The most distinctive residue at this site is a leucine that lies exposed on a helix, with a methionine beside it and glutamates on either side. It belongs to a DUF2695 domain-containing protein from Campylobacter (the sequence may be just one domain), and the binder is a 121-residue nanobody. All structures and effects described here come from computational prediction and assessment of the interface, not from measurement.

Target sequence: MPELGDKFMQLFEILDAQLHEHGCDHSLKLTEQILVNLGVKDVLSVLAWLEEQGGYCDCEVMLNVEQKFEYLD

Starting nanobody: EVQLVESGGGLVQPGGSLRLSCAASGSFSRISKQAWYRQAPGKGRELVAGILRNGYIKYADSVKGRFTISRDNAKNTLYLQMNSLRPEDTAVYYCAFRIRLPGDPHARRYWGQGTLVTVSS

Predicted complex (target, then binder):
């Protein structure tokens, strides 16, 4: 798992809103844009890791990958 | 407080059908994801089907064409229609909603207690 601190949590919140507004084109377009905008250093490595977890598109990131995160209170 | 209650499980023969329901109670502002998971004895929990706020639906390959996820947003209720059941579908089925409550910095996952589905002769 890439060490992104709270940026994964921010990704999921922004991605939910972006998917609601734009839908999913079966790619990681929104996820990539969000990671870039969050200042993630190695976006391509994060995208590759997301695909390894079953996140081949923006919707799958929310469906398959988000479930693997434990949120801190 | 958010509470999810599953119902509709039971014992059926191979080829049979069941319909699971998951009713959510409490106050919500936004539900971003609703999903069914299952856990067979001695195995990890797996996603069966999920539906996102925007309506996107995904099924596990093992259930595609046999199971149908649906929801009634007015009742905050999630459904799973399970047809052509097989012994390998035997598991405890859990519903989960990803909900952001007013005042929370991010959404949280809320789980039901589970409902047992047994497919056997």
């Amino acid at each position: 798992m890439p060490e992104l601190g709270d940026k994964f949590m921010q990704l999921f919140e922004i991605l939910d809103a972006q998917l609601h507004e734009h839908g999913c084109d079966h790619s990681l377009k929104l996820t990539e844009q969000i990671l870039v905008n969050l200042g993630v250093k190695d976006v391509l490595s994060v995208l590759a890791w997301l695909e390894e977890q079953g996140g081949y598109c923006d919707c799958e990131v929310m469906l398959n990958v988000e479930q693997k995160f434990e949120y801190l209170d | 407080e958010v509470q999810l209650v599953e119902s509709g499980g039971g014992l059926v023969q191979p080829g049979g059908s069941l319909r699971l329901s998951c009713a959510a109670s409490g106050s919500f502002s936004r539900i971003s994801k609703q999903a069914w998971y299952r856990q067979a004895p001695g195995k990890g929990r797996e996603l069966v089907a999920g539906i996102l706020r925007n309506g996107y639906i995904k099924y596990a390959d093992s259930v595609k064409g046999r199971f149908t996820i649906s929801r009634d947003n007015a009742k905050n209720t999630l459904y799973l229609q399970m047809n052509s059941l097989r012994p390998e579908d035997t598991a405890v089925y859990y519903c989960a909603f990803r909900i952001r409550l007013p005042g929370d910095p991010h959404a949280r996952r809320y789980w039901g207690q589970g409902t047992l589905v047994t497919v056997s002769s």

Numbering is sequential along each chain rather than following an antibody scheme. Substitutions are always in the nanobody, and the residues they contact are the target's. Each design is built on and compared with the working design, meaning the best so far.

## Design 1: Arg109Ser

Arg109 in CDR3 forms a salt bridge with the target's Glu66 and hydrogen-bonds to its backbone. With Arg109Ser, predicted affinity is essentially unchanged, so the starting nanobody remains the working design. Serine still hydrogen-bonds to Glu66, which suggests that a positive charge is dispensable here.

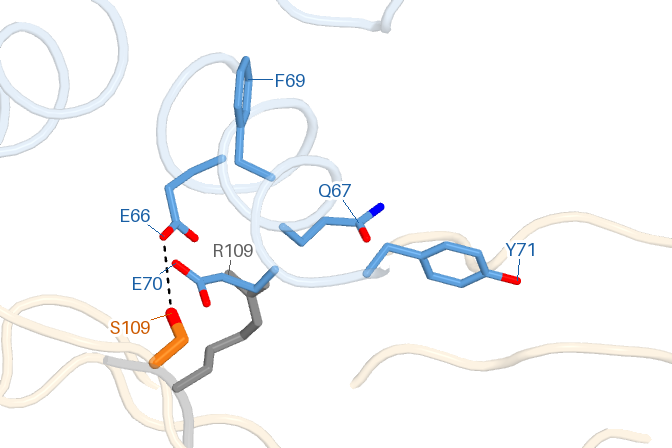
Arg109Ser near Glu66 and Gln67, with the old side chain gray, the new one orange and target residues blue. Here and below, any dashes link polar atoms that lie close in one sampled model; only those that persist from model to model count as bonds in the text.

## Design 2: Ser32Leu/Leu52Thr

Ser32 in CDR1 rests against the target's Asp16, while Leu52 in CDR2 lies on Cys59, Met62 and Leu63. Predicted affinity falls sharply, and no reliable binding arrangement emerges. A greasy leucine beside a carboxylate could be responsible, as could a small polar threonine on a hydrophobic patch.

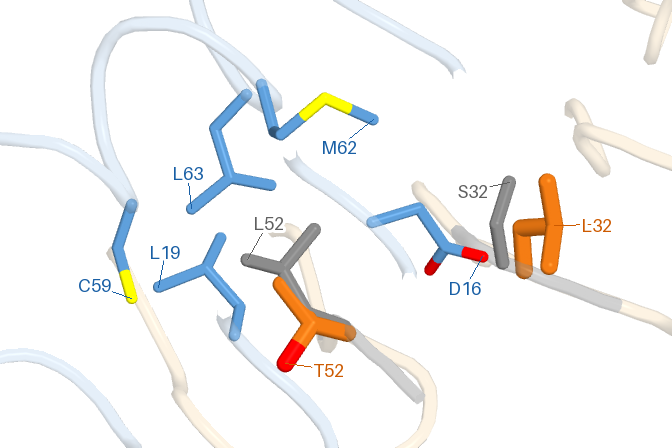
Ser32Leu/Leu52Thr overlaid on the earlier pose, with target Asp16, Cys59, Met62 and Leu63.

## Design 3: Arg53Asp

Arg53 in CDR2 makes a salt bridge to the target's Asp16 and leans on His20. Reversing its charge raises predicted affinity, and this becomes the working design. Asp53 keeps the His20 contact and adds a hydrogen bond to it, while the nanobody's Ser32 now hydrogen-bonds to Asp16. These gains apparently outweigh the lost salt bridge and the like charges of Asp53 and Asp16 sitting close together.

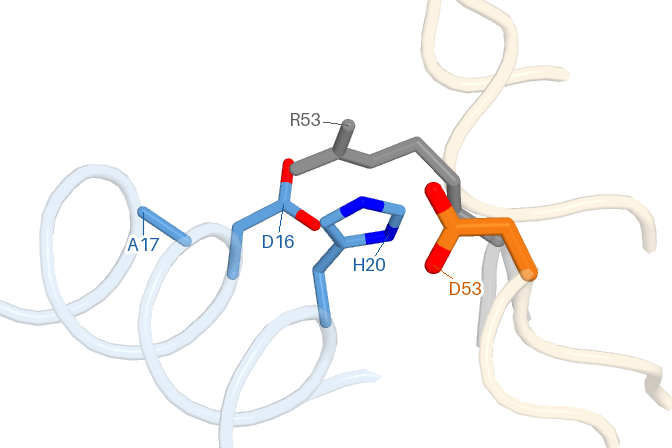
Arg53Asp beside the target's Asp16 and His20.

## Design 4: Asp53Ser

Asp53 both hydrogen-bonds to and rests against the target's His20, with Asp16 nearby. Predicted affinity falls with serine, so aspartate stays. Ser53 removes the like-charge pairing and keeps the hydrogen bond, but no longer lies against the histidine. Having both kinds of contact with His20 seems to matter more than relieving the repulsion.

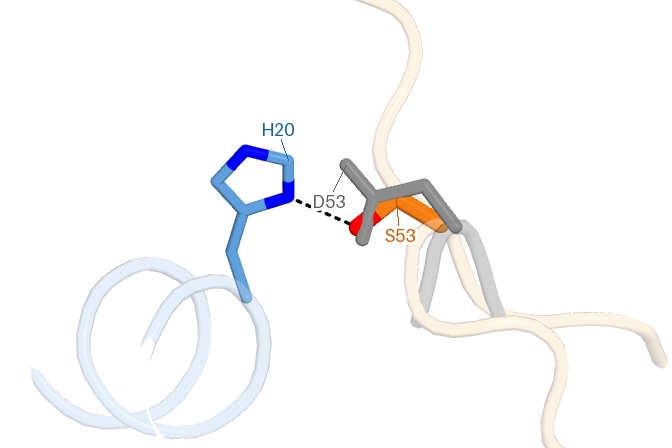
Asp53Ser next to the target's His20.

## Design 5: Leu52Ala/Asp53Lys

Leu52 covers the target's Cys59, Met62 and Leu63, and its neighbour Asp53 engages His20. The pair brings a steep fall in predicted affinity, and the complex cannot be modelled with confidence. Alanine probably leaves the hydrophobic patch uncovered and lysine may suit His20 poorly, but their effects cannot be separated.

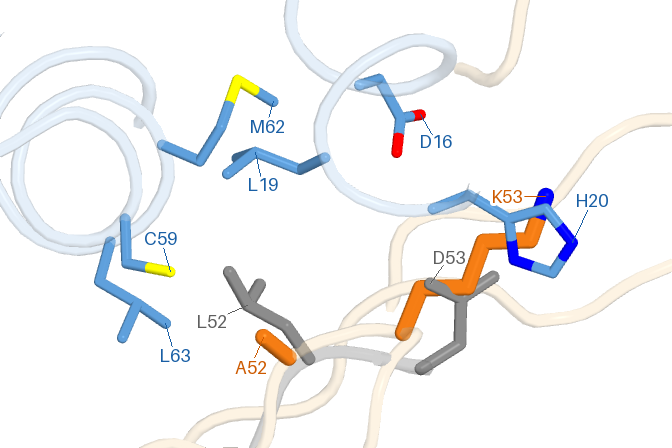
Leu52Ala/Asp53Lys overlaid on the earlier pose, with target His20, Cys59, Met62 and Leu63.

## Design 6: Arg30Lys/Arg98Asn

Arg30 in CDR1 pairs with the target's Asp16, bonds to its backbone and touches His20. Arg98 in CDR3 forms salt bridges with Glu13, Asp16 and Glu66, touches Met62 and hydrogen-bonds to Tyr71. Predicted affinity falls a long way, leaving no trustworthy pose. Lysine preserves a charge, whereas asparagine removes one from an acidic cluster, making position 98 the likelier, though unproven, cause.

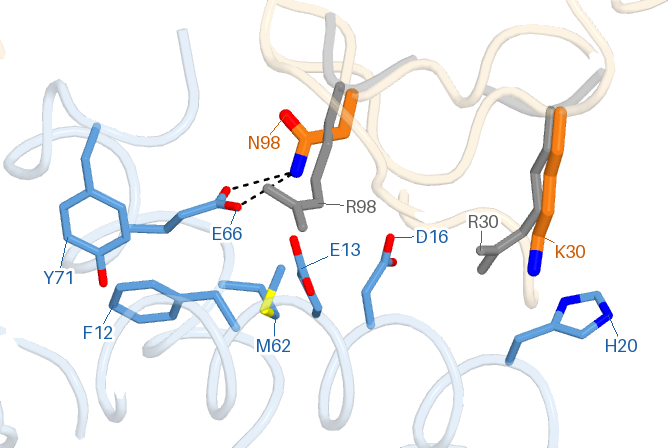
Arg30Lys/Arg98Asn among the target's Glu13, Asp16, His20, Met62 and Glu66.

## Design 7: Arg30Ser/His106Arg

Arg30 contacts the target's Asp16 and His20, while His106 in CDR3 only grazes Glu13. Predicted affinity holds about level, and neither substitution is kept. Ser30 makes no lasting contact, and Arg106 remains at the fringe of Glu13. The nanobody's Arg100 picks up a salt bridge to Asp16, perhaps standing in for Arg30.

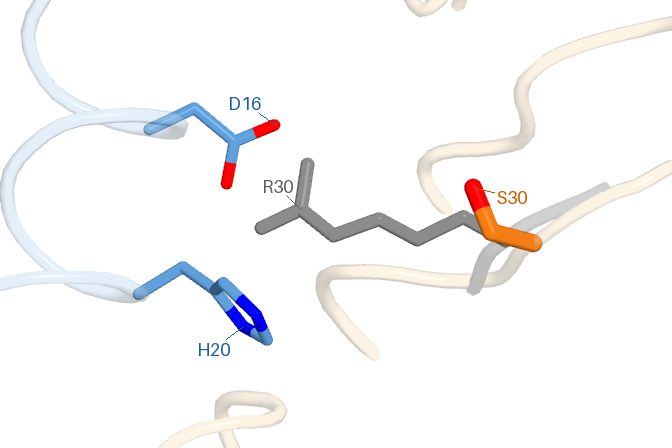
Arg30Ser near the target's Asp16 and His20.

## Design 8: Gly50Phe/Asp53Tyr

Gly50 in CDR2 lies just within reach of the target's Leu63, and Asp53 bonds to His20. Here predicted affinity falls heavily, with no dependable placement of the nanobody. Two aromatic rings may be too bulky for this part of the interface, although either alone could be the problem.

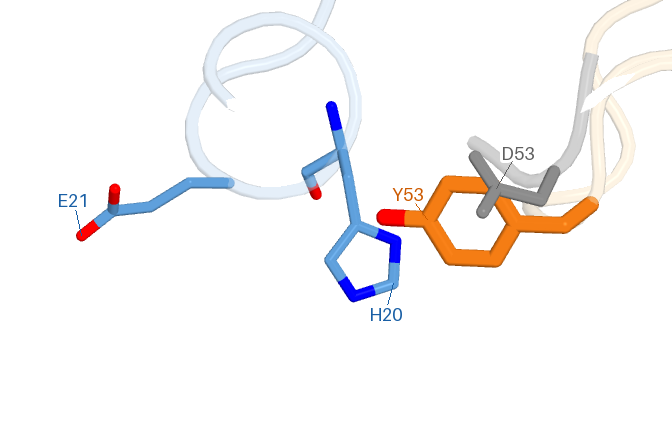
Asp53Tyr overlaid on the earlier pose, near the target's His20 and Glu21.

## Design 9: Asn54Arg/Lys58Gly

In CDR2, Asn54 touches the target's Leu19 and bonds to its backbone, while Lys58 forms a salt bridge with Glu60. Predicted affinity rises, and both substitutions join the working design.

Arg54 hydrogen-bonds to the backbone of His20 and stretches along His20 and Gly23. Gly58 merely brushes Leu63, and the nanobody's Tyr56 gains contact with Glu60. Arginine plausibly suits the exposed carbonyls at the end of the target's helix, but removing the lysine may contribute too.

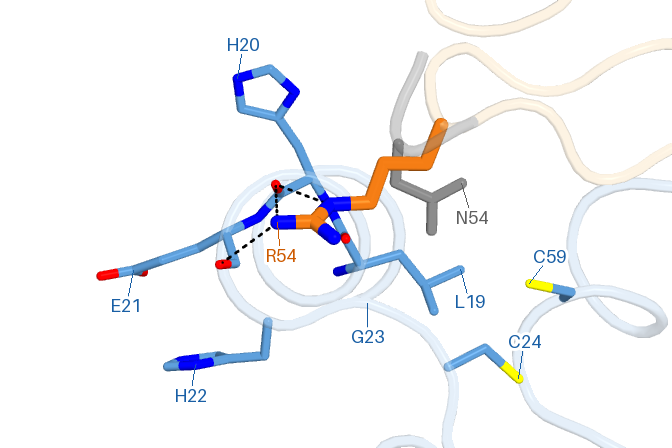
Asn54Arg beside the target's Leu19, His20 and Gly23.

## Design 10: Leu52Ile/Arg54Lys

Leu52 spans the target's Cys59, Met62 and Leu63, and Arg54 runs along His20 and Gly23. Conservative as both substitutions are, predicted affinity falls steeply. Ile52 loses Cys59, and Lys54 keeps the His20 backbone bond but loses Gly23. Side-chain shape appears to matter beyond hydrophobicity or charge, at one position or both.

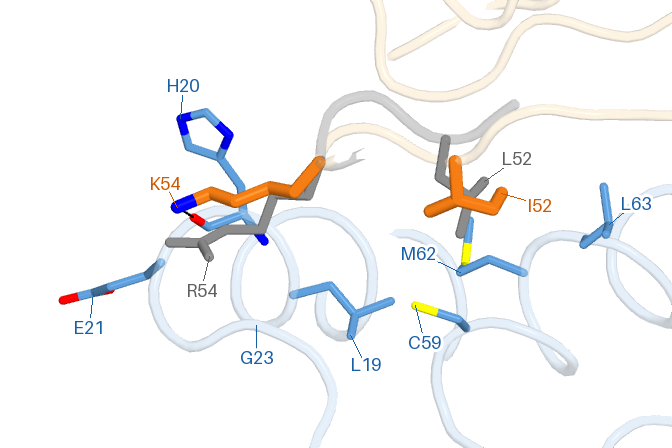
Leu52Ile/Arg54Lys with target His20, Gly23, Cys59, Met62 and Leu63.

## Design 11: Arg30Lys/Arg98Tyr

Arg30 contacts the target's Asp16 and His20, while Arg98 lies against Met62 and bridges Glu13, Asp16 and Glu66. The result is a large fall in predicted affinity and an unresolved binding mode. Tyrosine offers bulk but no positive charge for the carboxylates. Since design 7 tolerates losing Arg30, suspicion again rests on position 98.

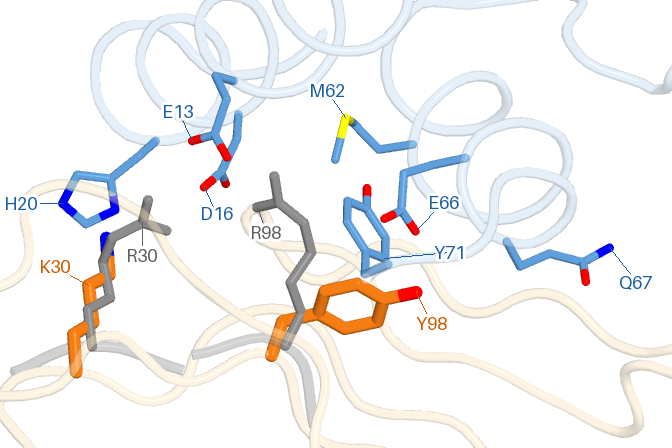
Arg30Lys/Arg98Tyr overlaid on the earlier pose, with target Glu13, Asp16, Met62 and Glu66.

## Design 12: Gln34Met/Arg109Leu

Gln34 in CDR1 has no consistent target contact, whereas Arg109 pairs with the target's Glu66 and touches Tyr71. Together the substitutions raise predicted affinity, and both are carried forward.

Leu109 nestles against Glu66, Gln67 and Tyr71, and the nanobody's Ser32, Tyr37 and Arg45 gain hydrogen bonds to Asp16, Leu63 and Gln67 respectively. Leucine probably fits the tyrosine ring and the aliphatic stems of its polar neighbours. Met34 stays out of the interface, though an indirect contribution is possible.

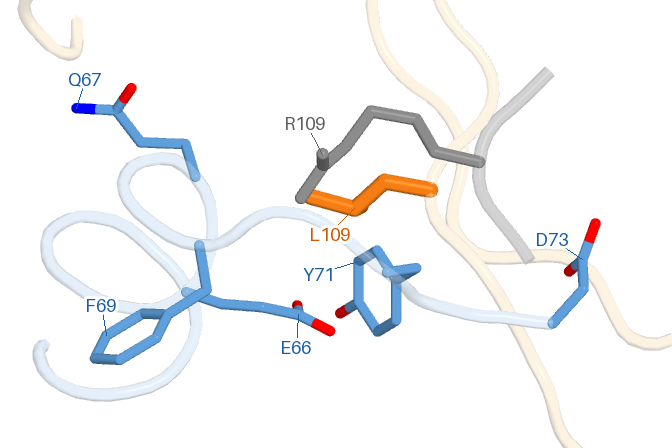
Arg109Leu beside the target's Glu66, Gln67 and Tyr71.

## Design 13: Tyr56Arg/Arg108Val

Tyr56 in CDR2 rests on the target's Cys59 and Leu63, and Arg108 in CDR3 forms a salt bridge with Asp73. Predicted affinity falls, so neither substitution is adopted. Arg56 retains Cys59 and hydrogen-bonds to His26 but gives up Leu63, while Val108 only skims Tyr71. Losing either the hydrophobic contact or the salt bridge could explain the result.

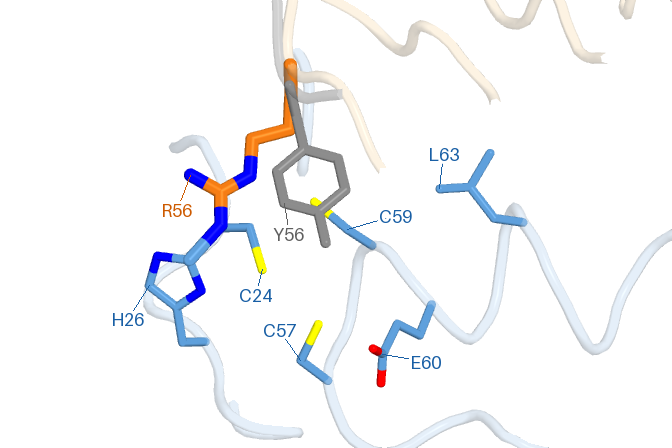
Tyr56Arg near the target's His26, Cys59 and Leu63.

## Design 14: Arg98Ile

Arg98 lies against the target's Met62 and forms salt bridges with Asp16 and Glu66. With this single substitution, predicted affinity falls drastically and no credible complex is obtained. This isolates Arg98 as important. Like asparagine and tyrosine, isoleucine lacks a positive charge, which is probably needed between these carboxylates.

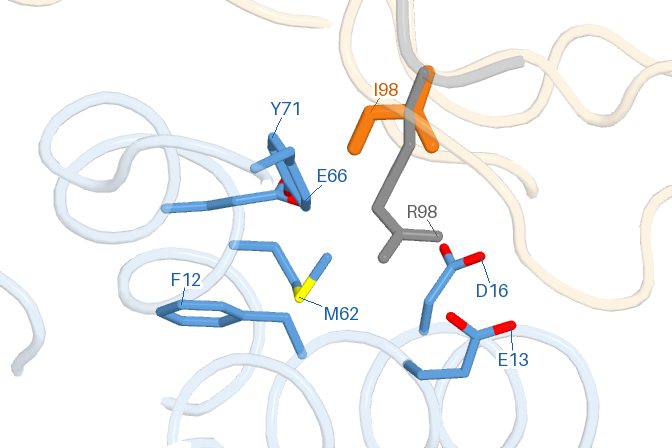
Arg98Ile overlaid on the earlier pose, with target Asp16, Met62 and Glu66.

## Design 15: Asp104Glu

Asp104 in CDR3 makes no sustained contact with the target. Predicted affinity hardly moves, and the working design stands. Glu104 also stays clear, so a slightly longer side chain of the same charge presumably has little to affect.

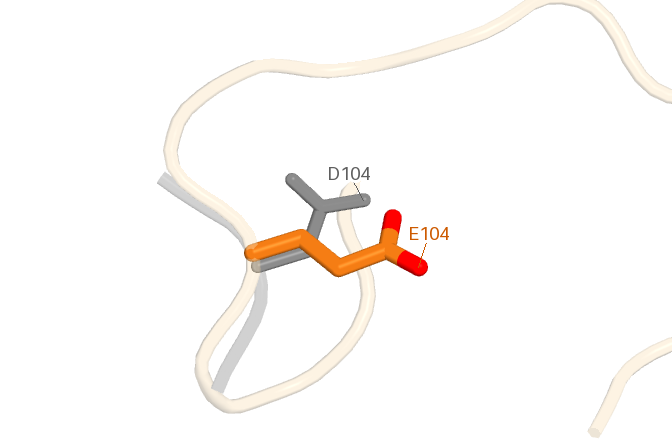
Asp104Glu, with no target residue close enough to be drawn.

## Design 16: Tyr56Ser

Tyr56 lays its ring on the target's Cys59 and Leu63. Changing it to serine lowers predicted affinity, and tyrosine is retained. Ser56 makes only glancing contact with Cys24 and Cys59. Like Arg56, it misses Leu63, suggesting that the ring's value lies in covering that leucine.

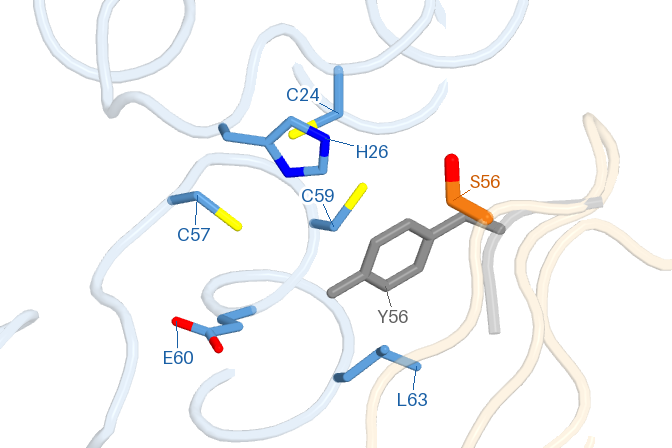
Tyr56Ser near the target's Cys24, Cys59 and Leu63.

## Design 17: Leu109Met

Leu109 sits against the target's Glu66, Gln67 and Tyr71. Predicted affinity falls with methionine, so leucine stays. Met109 touches only Glu66. Hydrophobicity alone seems insufficient, with leucine's branched shape likely filling this spot better.

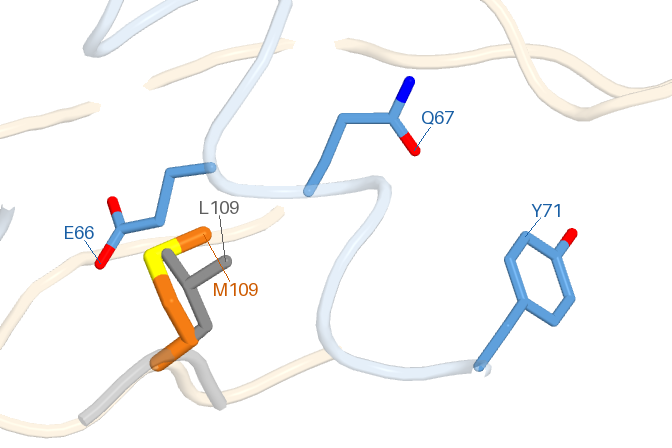
Leu109Met with the target's Glu66, Gln67 and Tyr71.

## Design 18: Ser32Asn/Leu52Val

Ser32 hydrogen-bonds to the target's Asp16, and Leu52 contacts Cys59, Met62 and Leu63. A large fall in predicted affinity follows. Asn32 keeps the hydrogen bond and adds close contact with Asp16, but Val52 no longer reaches Met62, and the nanobody's Arg54 stops lying against His20. The shorter valine is the more plausible cause, although it is not tested alone.

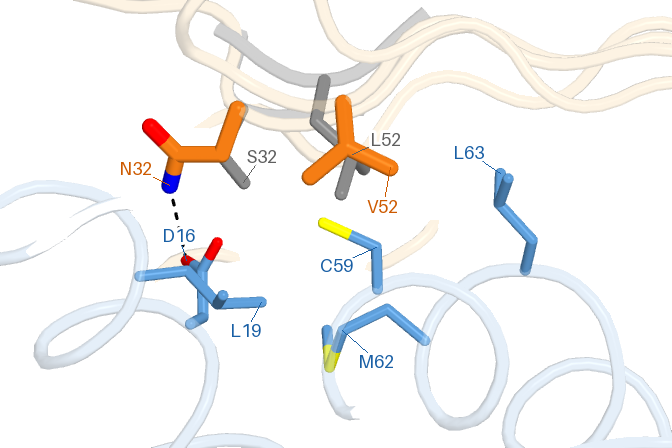
Ser32Asn/Leu52Val with target Asp16, Cys59, Met62 and Leu63.

## Design 19: Arg54Glu/Gly58Phe

Arg54 bonds to the backbone of the target's His20 and Glu21 and lies along His20 and Gly23, while Gly58 scarcely reaches Leu63. Predicted affinity falls far below that of the working design. Glu54 touches only Leu19, and Phe58 presses against Glu60 and Leu63. Glutamate cannot donate hydrogen bonds to backbone carbonyls, a likely cost, and crowding by phenylalanine may add to it.

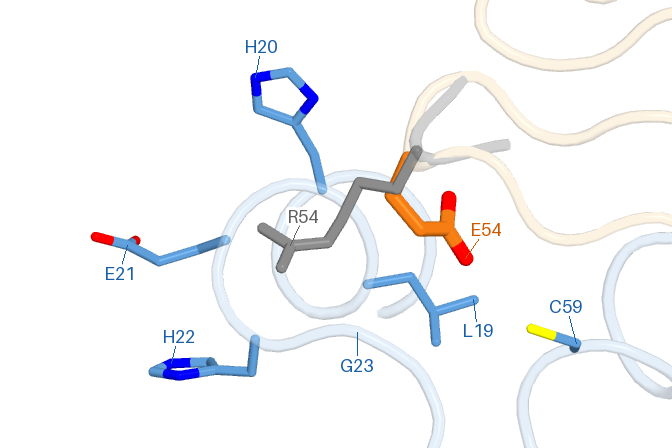
Arg54Glu near the target's Leu19, His20, Glu21 and Gly23.

## The final design

The best overall is design 12, carrying Gln34Met/Arg53Asp/Asn54Arg/Lys58Gly/Arg109Leu. Its predicted affinity is far above that of the starting nanobody, and its modelled interface is moderately confident.

Final sequence: EVQLVESGGGLVQPGGSLRLSCAASGSFSRISKMAWYRQAPGKGRELVAGILDRGYIGYADSVKGRFTISRDNAKNTLYLQMNSLRPEDTAVYYCAFRIRLPGDPHARLYWGQGTLVTVSS

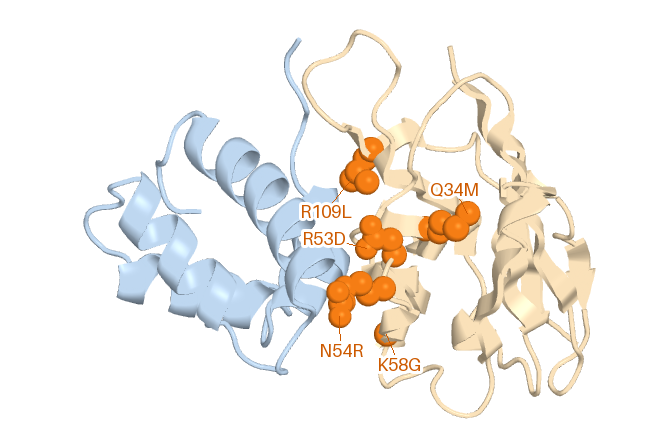
The final complex, with the target pale blue, the nanobody pale orange and side chains that differ from the start shown as orange spheres.

## What this target wants

The predictions favor a binder that covers the target's hydrophobic Cys59, Met62 and Leu63 while placing a positive charge between Asp16 and Glu66. The nanobody's Leu52 and Tyr56 provide the cover, and Arg98 supplies the charge. Tyr56 and Arg98 are supported by single substitutions. The case for Leu52 rests on pairs, though every design that replaces it fares far worse.

Around that core, the predictions favor Asp53 bonding to and resting against the target's His20, and Leu109 fitted against Glu66, Gln67 and Tyr71. Arg54 along the helix end is also favored, with the caveat that it arrives together with Gly58. Nanobody positions 30, 104 and 106 look more forgiving.

On this evidence, avoid uncharged residues at 98, shorter or beta-branched ones at 52 and loss of the ring at 56, and be wary of added aromatic bulk at 50, 53 and 58. Salt bridges need not be kept just because the target is acidic: the favored design gives them up at 53, 58 and 109.